# A nanobody against a bacterial phosphoesterase

A lone arginine supplies the only basic side chain at this site on a phosphoesterase from Erysipelotrichaceae. It sits among otherwise hydrophobic strand residues, while helices and loops add glutamines, tyrosines and acidic groups.

Target sequence: MKIVVISDNHGRVEPLQEILQYHQDADVFIHCGDSELPVEYLSGYVAVRGNNDFYAELPDYRVLDLGEHRILVAHGHRLMFLDNRELLVNKAKSLDCDIVCFGHTHVFESRCIDNIYLVNPGSISRNRDGSAPCYAIITIEGDSIDIERKEYVLGCKF

Starting nanobody: QVQLVETGGGLVQPGGSLRLSCTASGFFFEYAVMNWVRQAPGKGLEWLSLINTIEDTTSYADSVKGRFTISRDNAKNTLYLQMNSLQPDDTAVYFCARGVPLGGDPQSQFYFHWGQGTQVTVSS

Co-folded model of the target and the binder:
């Protein structure tokens, strides 16, 4: 199973479309918020509200049931303080999720806390750590979960 | 391994109704954008309607808005098209497709998977 996770495009449309077209073998496309676009542009994405999504009718979080795994999708702006992830982890536990996809920080993050995988794809537009725009691929095969950072280089041949 | 199988086509009189079904397998149906598309005799493909992931939103072409209703049953992996007030111009092969709109334009679609189609004929 292949899951593509993007976040924080901040009004840029092209990355969303290019990711859908490039990853045709993906089972699920997740957007962790701060699209700053009308919901029509989020077709094909399981999307949530970020702190800059003022007018879109998006939920604050979603739970994806994939059988053996459950994914909490949330932007995280109300569930984080600095480097503390305790609120994200506690919300995932309360919803029986073993994977959390979040955004907000514009910094790629992949780690495991209390047997819960925390995945921030970074920003597909601009990262705050100076790294290239990026996203994440989650590959699930049986009991194996692999999380890969991908640089966004589509369309404009950066 | 992906299959989309349309059923429920046939001959119907003008003003009549028909319900199409599409059974899906080989992908996570609930998380896919699903579409109905038709091809009238001697014409190109016409996008009719989509239903977004997790049944959040629907969209319709102007030619069918108010007459056709798209719906899905994720427990049965089945997509539906309820077609009311059918007219001779609705005569076509109707396809079920997994695909996504480009640039927020439902008329501009990129399609991953297609069904084989089902014939709908509207005639006296």
């Amino acid at each position: 199973m292949k899951i593509v996770v993007i976040s924080d495009n901040h009004g840029r449309v092209e990355p969303l479309q290019e990711i859908l077209q490039y990853h045709q073998d993906a089972d699920v496309f997740i957007h962790c918020g701060d699209s700053e676009l009308p919901v029509e542009y989020l077709s094909g994405y399981v999307a949530v509200r970020g702190n800059n999504d003022f007018y879109a009718e998006l939920p604050d979080y979603r739970v994806l049931d994939l059988g053996e795994h459950r994914i909490l999708v949330a932007h995280g702006h109300r569930l984080m303080f600095l480097d503390n992830r305790e609120l994200l982890v506690n919300k995932a536990k309360s919803l029986d999720c073993d994977i959390v996809c979040f955004g907000h920080t514009h910094v790629f993050e992949s780690r495991c806390i209390d047997n819960i995988y925390l995945v921030n794809p970074g920003s597909i537009s601009r990262n705050r750590d100076g790294s290239a725009p990026c996203y994440a691929i989650i590959t699930i095969e049986g009991d194996s979960i692999d999380i890969e950072r991908k640089e966004y280089v589509l369309g404009c041949k950066f | 391994q992906v299959q989309l199988v349309e059923t429920g086509g046939g001959l119907v009189q003008p003003g009549g109704s028909l319900r199409l079904s599409c059974t899906a397998s080989g992908f996570f149906f609930e998380y896919a954008v699903m579409n109905w598309v038709r091809q009238a005799p001697g014409k190109g493909l016409e996008w009719l309607s989509l239903i977004n992931t997790i049944e959040d939103t629907t969209s319709y072409a102007d030619s069918v808005k108010g007459r056709f209703t798209i719906s899905r049953d994720n427990a049965k992996n089945t997509l539906y098209l309820q077609m009311n007030s059918l007219q001779p111009d609705d005569t076509a092969v109707y396809f079920c497709a997994r695909g996504v709109p480009l640039g927020g334009d439902p008329q501009s679609q990129f399609y991953f998977h297609w069904g084989q189609g089902t014939q709908v004929t509207v005639s006296s």

All structures and outcomes here are a prediction model's expectations, not measurements, and real binding may differ. Numbering is sequential along each chain, not by an antibody scheme. Mutations and CDR loops always belong to the binder.

## Mutant 1

In CDR1, p.Phe28Asn replaces a ring lying against target Met1, Asp27 and Leu66; in CDR3, p.Phe112Leu replaces one against target Gln24. The mutant scores far below the starting design. The model cannot place it reliably, and either lost ring could be responsible.

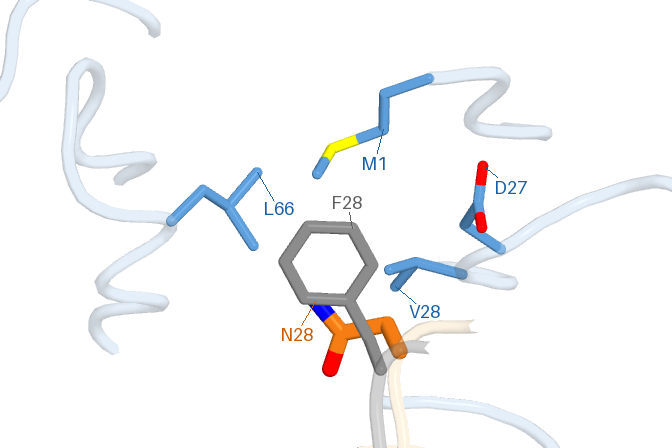
The p.Phe28Asn mutation, old side chain gray and new orange, with target Met1, Asp27 and Leu66 in blue. Dashes in these pictures mark polar contacts in a single prediction; a bond that most other predictions lack is treated as absent in the text.

## Mutant 2

The same CDR1 ring is removed by p.Phe28Thr, while p.Val100Asn alters a CDR3 contact with target Leu20. This pair scores below the start. No dependable pose emerges, perhaps because two hydrophobic contacts turn polar together.

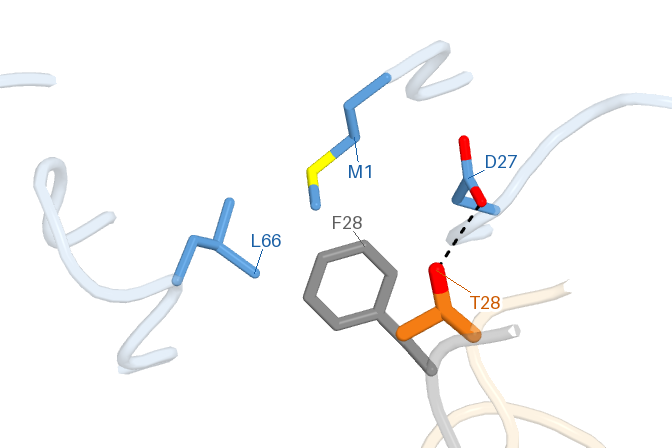
Binder p.Phe28Thr with target Met1, Asp27 and Leu66.

## Mutant 3

Tyr31 in CDR1 rests on target Val28, Leu64 and Leu66 and hydrogen-bonds to the Asp65 backbone; Gly104 in CDR3 grazes target Glu40 and Tyr41. With p.Tyr31Arg and p.Gly104Glu, the design scores far below the start. Its placement is uncertain; arginine's charge plausibly suits the hydrophobic patch poorly.

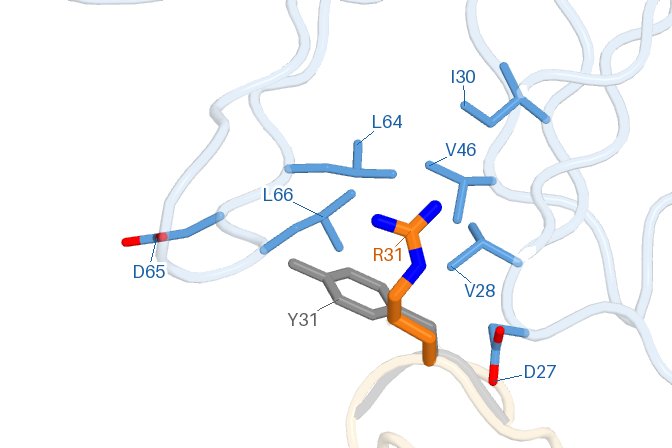
Binder p.Tyr31Arg, overlaid on the earlier pose, with target Val28, Leu64 and Leu66.

## Mutant 4

Here p.Phe28Asn again removes the ring beside target Met1, Asp27 and Leu66, and p.Ala32Ser changes a CDR1 residue without steady contacts. The result is roughly level with the start, which remains the running best. Binder Asn28 keeps only target Asp27, adding a backbone hydrogen bond. The ring seems dispensable, which casts suspicion on p.Phe112Leu in mutant 1.

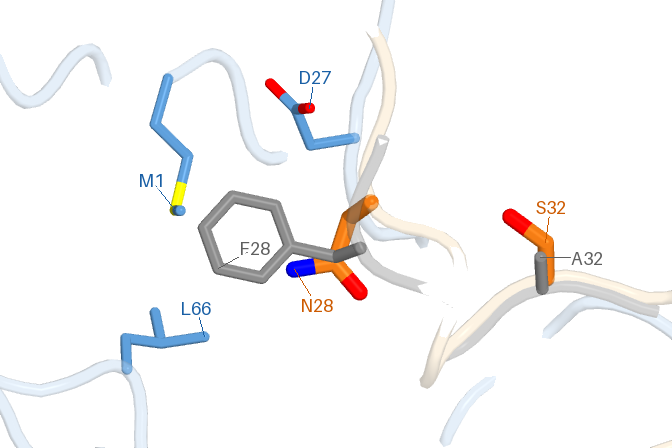
Binder p.Phe28Asn and p.Ala32Ser with target Met1, Asp27 and Leu66.

## Mutant 5

Now p.Tyr31Arg, at the hydrophobic patch, accompanies p.Phe110Asn, which takes a CDR3 ring from target Gln21 and Gln24. The combination scores far below the start. Without a trustworthy pose, the loss of aromatic surface is only a likely explanation.

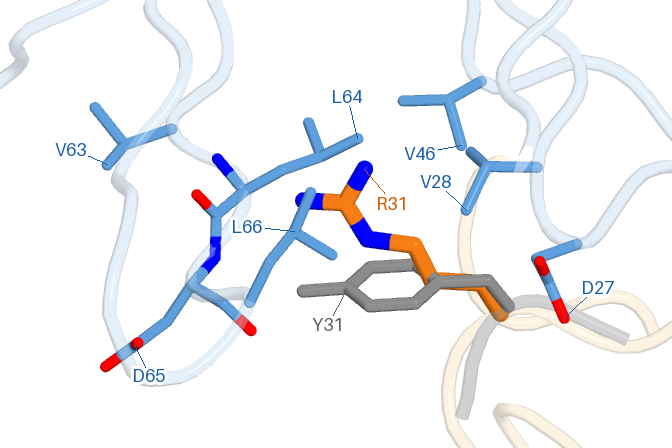
Binder p.Tyr31Arg, overlaid on the earlier pose, with target Val28, Val46 and Leu64.

## Mutant 6

At the same patch, p.Tyr31Val shortens the side chain, while p.Gly103Asp and p.Gly104Met enlarge CDR3 glycines that skim target Tyr41 and its surroundings. This mutant scores far below the start and has no convincing placement. Valine may lack the reach, or the loop may need glycine's flexibility.

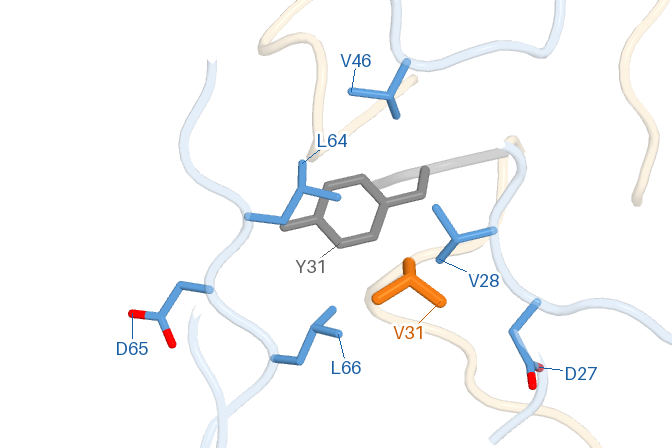
Binder p.Tyr31Val with target Val28, Leu64 and Leu66.

## Mutant 7

Thr53 in CDR2 only brushes target Tyr45 and Val46. Alone, p.Thr53Ile scores far above the start and becomes the running best. The isoleucine settles against target Val46; binder Leu102 gains target Gln17, and binder Asn52 loses its packing with target Ser43. Exchanging a hydroxyl for hydrocarbon probably gives the valine a better-matched partner.

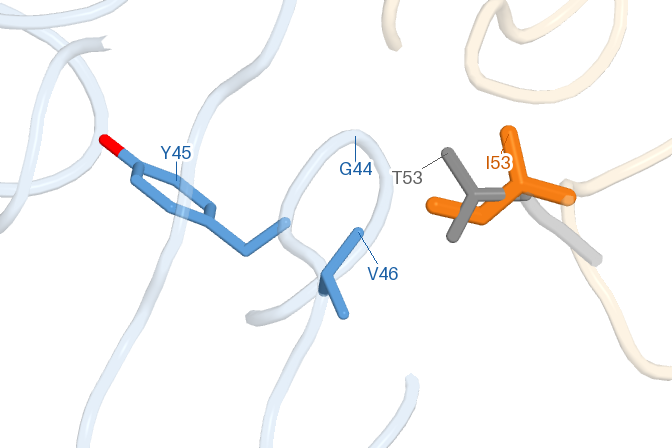
Binder p.Thr53Ile with target Gly44, Tyr45 and Val46.

## Mutant 8

Three loops change: p.Phe28Asp beside target Asp27, p.Glu55Gly at a CDR2 salt bridge to target Arg62, and p.Pro101Trp against target Ser43. Together they score far below the running best, leaving the pose unresolved. Repulsion between aspartates, a looser CDR2 or tryptophan's bulk could each contribute.

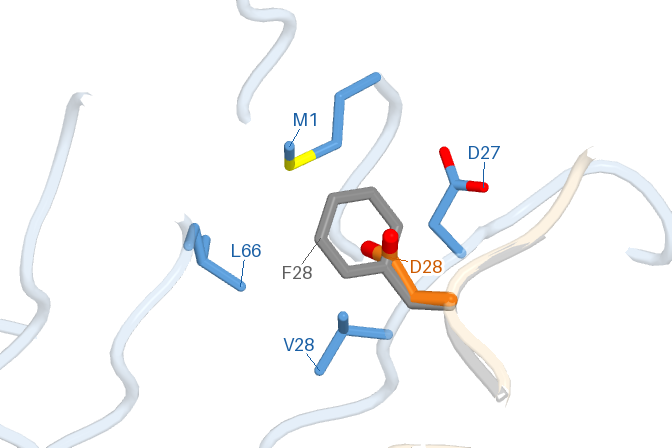
Binder p.Phe28Asp, overlaid on the earlier pose, with target Met1, Asp27 and Leu66.

## Mutant 9

The CDR3 glycines that lightly touch target Gln17, Glu40 and Tyr41 undergo p.Gly103Trp and p.Gly104Ile. The mutant scores below the running best. The tryptophan meets target Val13 and Tyr41 and hydrogen-bonds to Gln17, but the new isoleucine finds no steady partner. In CDR2, Ile54 leaves target Val46 and Arg62 for Leu58, and the salt bridge breaks. Added bulk may shift the whole binder.

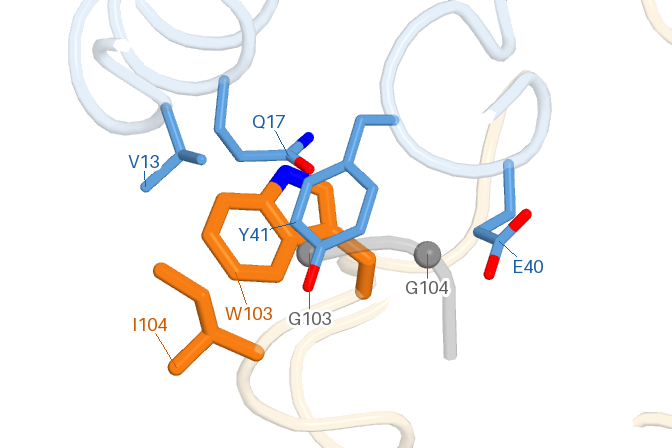
Binder p.Gly103Trp and p.Gly104Ile with target Val13, Gln17, Glu40 and Tyr41.

## Mutant 10

Arg98 in CDR3 hydrogen-bonds to the backbone of target Ala26. The single mutation p.Arg98Leu scores far below the running best, and the model finds no reliable arrangement. Leucine's side chain cannot donate that bond, suggesting that the arginine acts as an anchor.

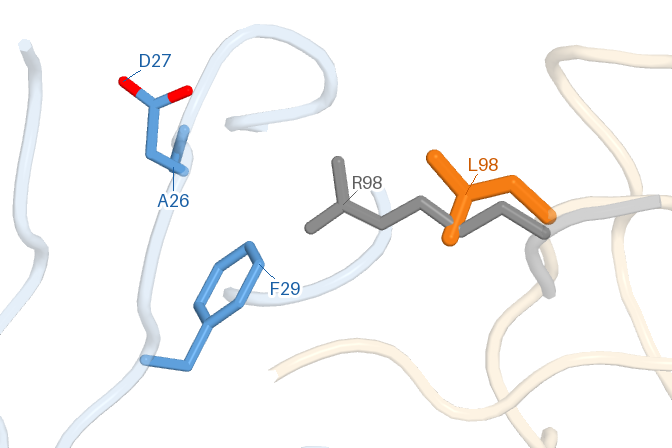
Binder p.Arg98Leu, overlaid on the earlier pose, with target Ala26, Asp27 and Phe29.

## Mutant 11

This mutant combines p.Phe28Leu, beside target Met1, Asp27 and Leu66; p.Tyr31Phe, at the hydrophobic patch and target Asp65; and p.Asn52Glu, at a hydrogen bond to target Ser43. It scores above the running best and replaces it. The leucine gives up target Leu66. The phenylalanine loses the Asp65 bond but still covers target Val28, Val46, Leu64 and Leu66, so the ring apparently matters more than the hydroxyl. The longer glutamate both bonds to and presses against the serine, which may help, although no mutation is isolated.

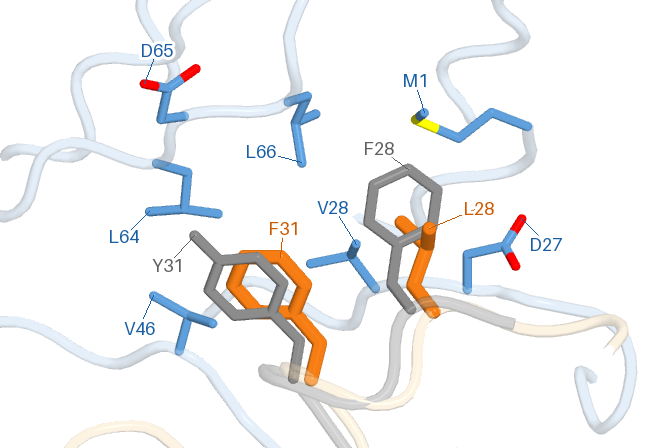
Binder p.Tyr31Phe and p.Phe28Leu with target Met1, Val28, Leu64 and Leu66.

## Mutant 12

Next, p.Glu55Asp shortens the partner of target Arg62, and p.Pro101Asn replaces the proline against target Ser43. Scoring above the running best, the pair is carried forward. The salt bridge disappears and the asparagine makes only glancing contact, yet binder Ile53 gains target Gly44 and binder Leu102 forms a backbone hydrogen bond with target Gln17. The benefit may be indirect, with both loops settling differently.

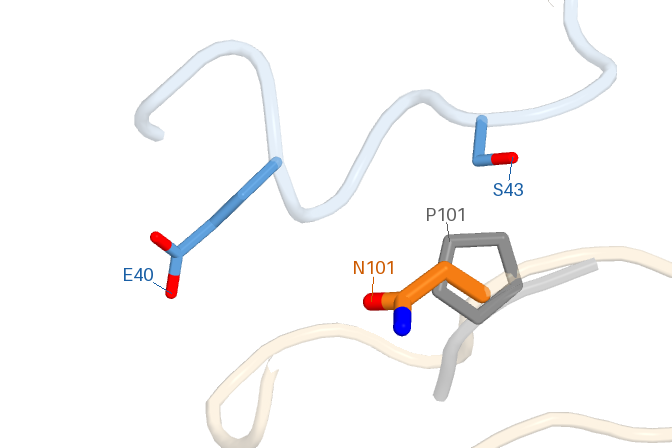
Binder p.Pro101Asn with target Glu40 and Ser43.

## Mutant 13

Binder Gly103 now skims target Glu40 and Tyr41, while binder Phe110 lies on target Gln21 and Gln24. Introducing p.Gly103Leu and p.Phe110Gln puts the score far below the running best. The leucine reaches target Gln17 and Tyr41, but the new glutamine misses target Gln24 and binder Leu102 loses its backbone bond. These losses probably outweigh the added packing.

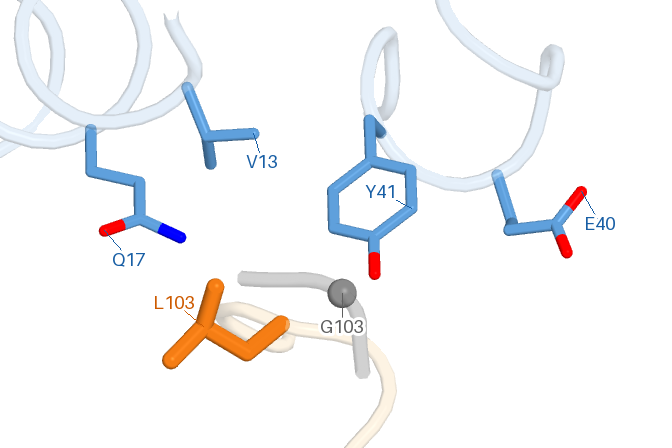
Binder p.Gly103Leu with target Gln17, Glu40 and Tyr41.

## Mutant 14

The mutations are p.Glu52Asp, at target Ser43 and Gly44; p.Val100Asn, at target Leu20 and Ser43; and p.Phe110Tyr, at target Gln21 and Gln24. They score far below the running best. The aspartate preserves its contacts, the asparagine retains only Leu20, and the tyrosine trades Gln21 for a hydrogen bond to Gln24. Binder Phe112 also leaves target Leu20 and Phe29, suggesting disrupted hydrophobic packing along CDR3.

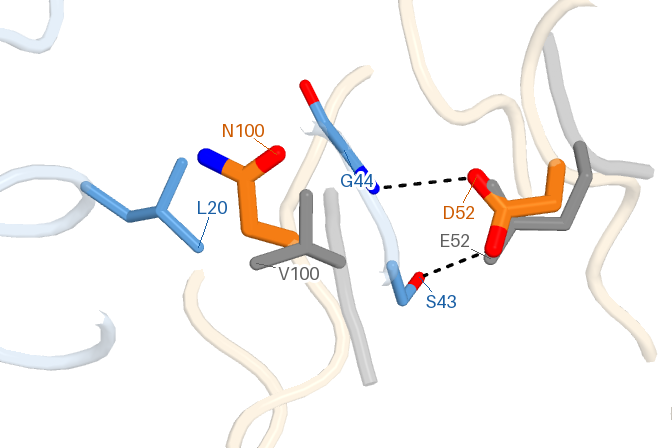
Binder p.Glu52Asp and p.Val100Asn with target Leu20, Ser43 and Gly44.

## Mutant 15

Here p.Leu28Val, beside target Met1 and Asp27, joins p.Val100Gln, at target Leu20 and Ser43, and p.Gly103Arg, near target Tyr41. The score falls below the running best. The arginine reaches target Gln17 and Tyr41, but the valine loses Met1 and the glutamine loses Ser43. Binder Leu102 again lacks its backbone bond, possibly displaced by its larger neighbour.

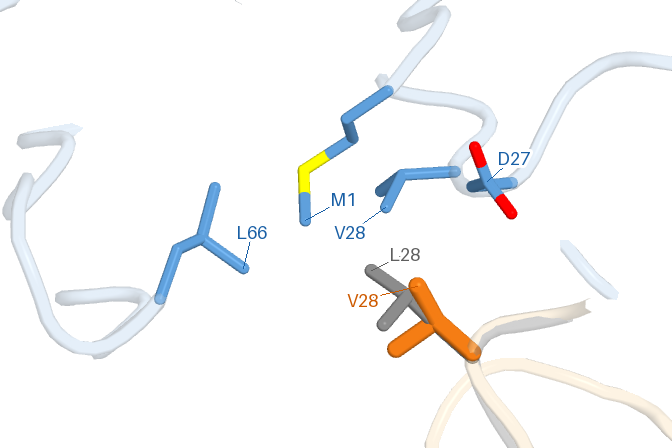
Binder p.Leu28Val with target Met1 and Asp27.

## Mutant 16

With p.Leu28Ile at target Met1 and Asp27, and p.Val100Lys at target Leu20 and Ser43, the design scores far below the running best. The isoleucine keeps its packing but not the backbone bond, the lysine retains only Leu20, and binder Phe112 loses target Phe29. A charge in these hydrophobic surroundings is a plausible cause.

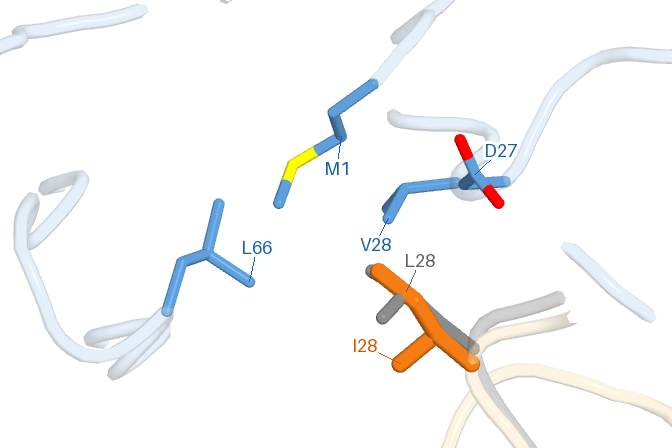
Binder p.Leu28Ile with target Met1 and Asp27.

## Mutant 17

Two peripheral CDR3 residues change: p.Asn101Trp, grazing target Glu40 and Ser43, and p.Tyr111Phe, grazing target Gln24. This mutant scores below the running best. Neither new ring makes firm contact, so local packing explains little, though the loss of binder Leu102's backbone bond may matter.

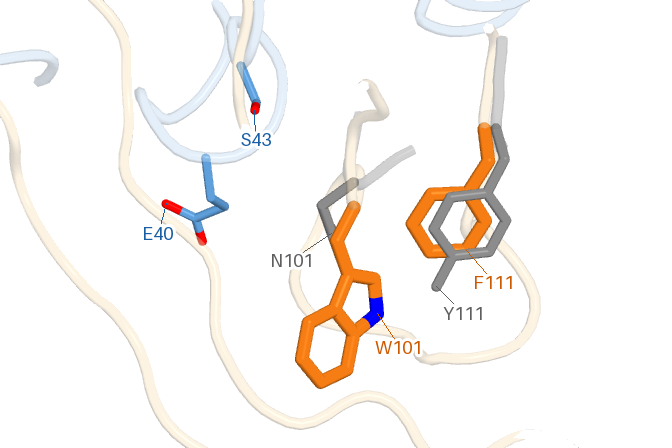
Binder p.Asn101Trp and p.Tyr111Phe with target Glu40 and Ser43.

## What the target wants

The overall best is mutant 12, which carries p.Phe28Leu, p.Tyr31Phe, p.Asn52Glu, p.Thr53Ile, p.Glu55Asp and p.Pro101Asn. It scores far above the start, with a confidently predicted interface.

Final sequence: QVQLVETGGGLVQPGGSLRLSCTASGFLFEFAVMNWVRQAPGKGLEWLSLIEIIDDTTSYADSVKGRFTISRDNAKNTLYLQMNSLQPDDTAVYFCARGVNLGGDPQSQFYFHWGQGTQVTVSS

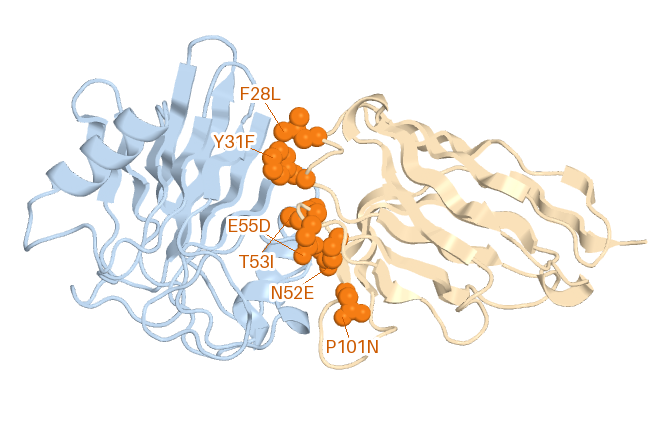
The final complex, target pale blue and binder pale orange, with side chains changed from the start as orange spheres.

The predictions favor hydrophobic cover around target Val28, Val46 and Leu64: an aromatic ring at binder position 31 and isoleucines at 53 and 54, with p.Thr53Ile the only gain isolated. They also favor hydrogen bonds from binder Arg98 to target Ala26 and from binder position 52 to target Ser43. Along the target's Gln17 to Gln24 stretch, the preferred CDR3 keeps Val100, the Leu102 backbone bond, and phenylalanines at 110 and 112. The ring at binder position 28 and the salt bridge to target Arg62 appear optional.

The predictions discourage replacing binder Arg98 with leucine. On evidence from combined mutations, they also discourage losing the ring at 31, placing polar or charged residues at 100, putting tryptophan at 101, and enlarging the glycines at 103 and 104, where new contacts come with losses elsewhere.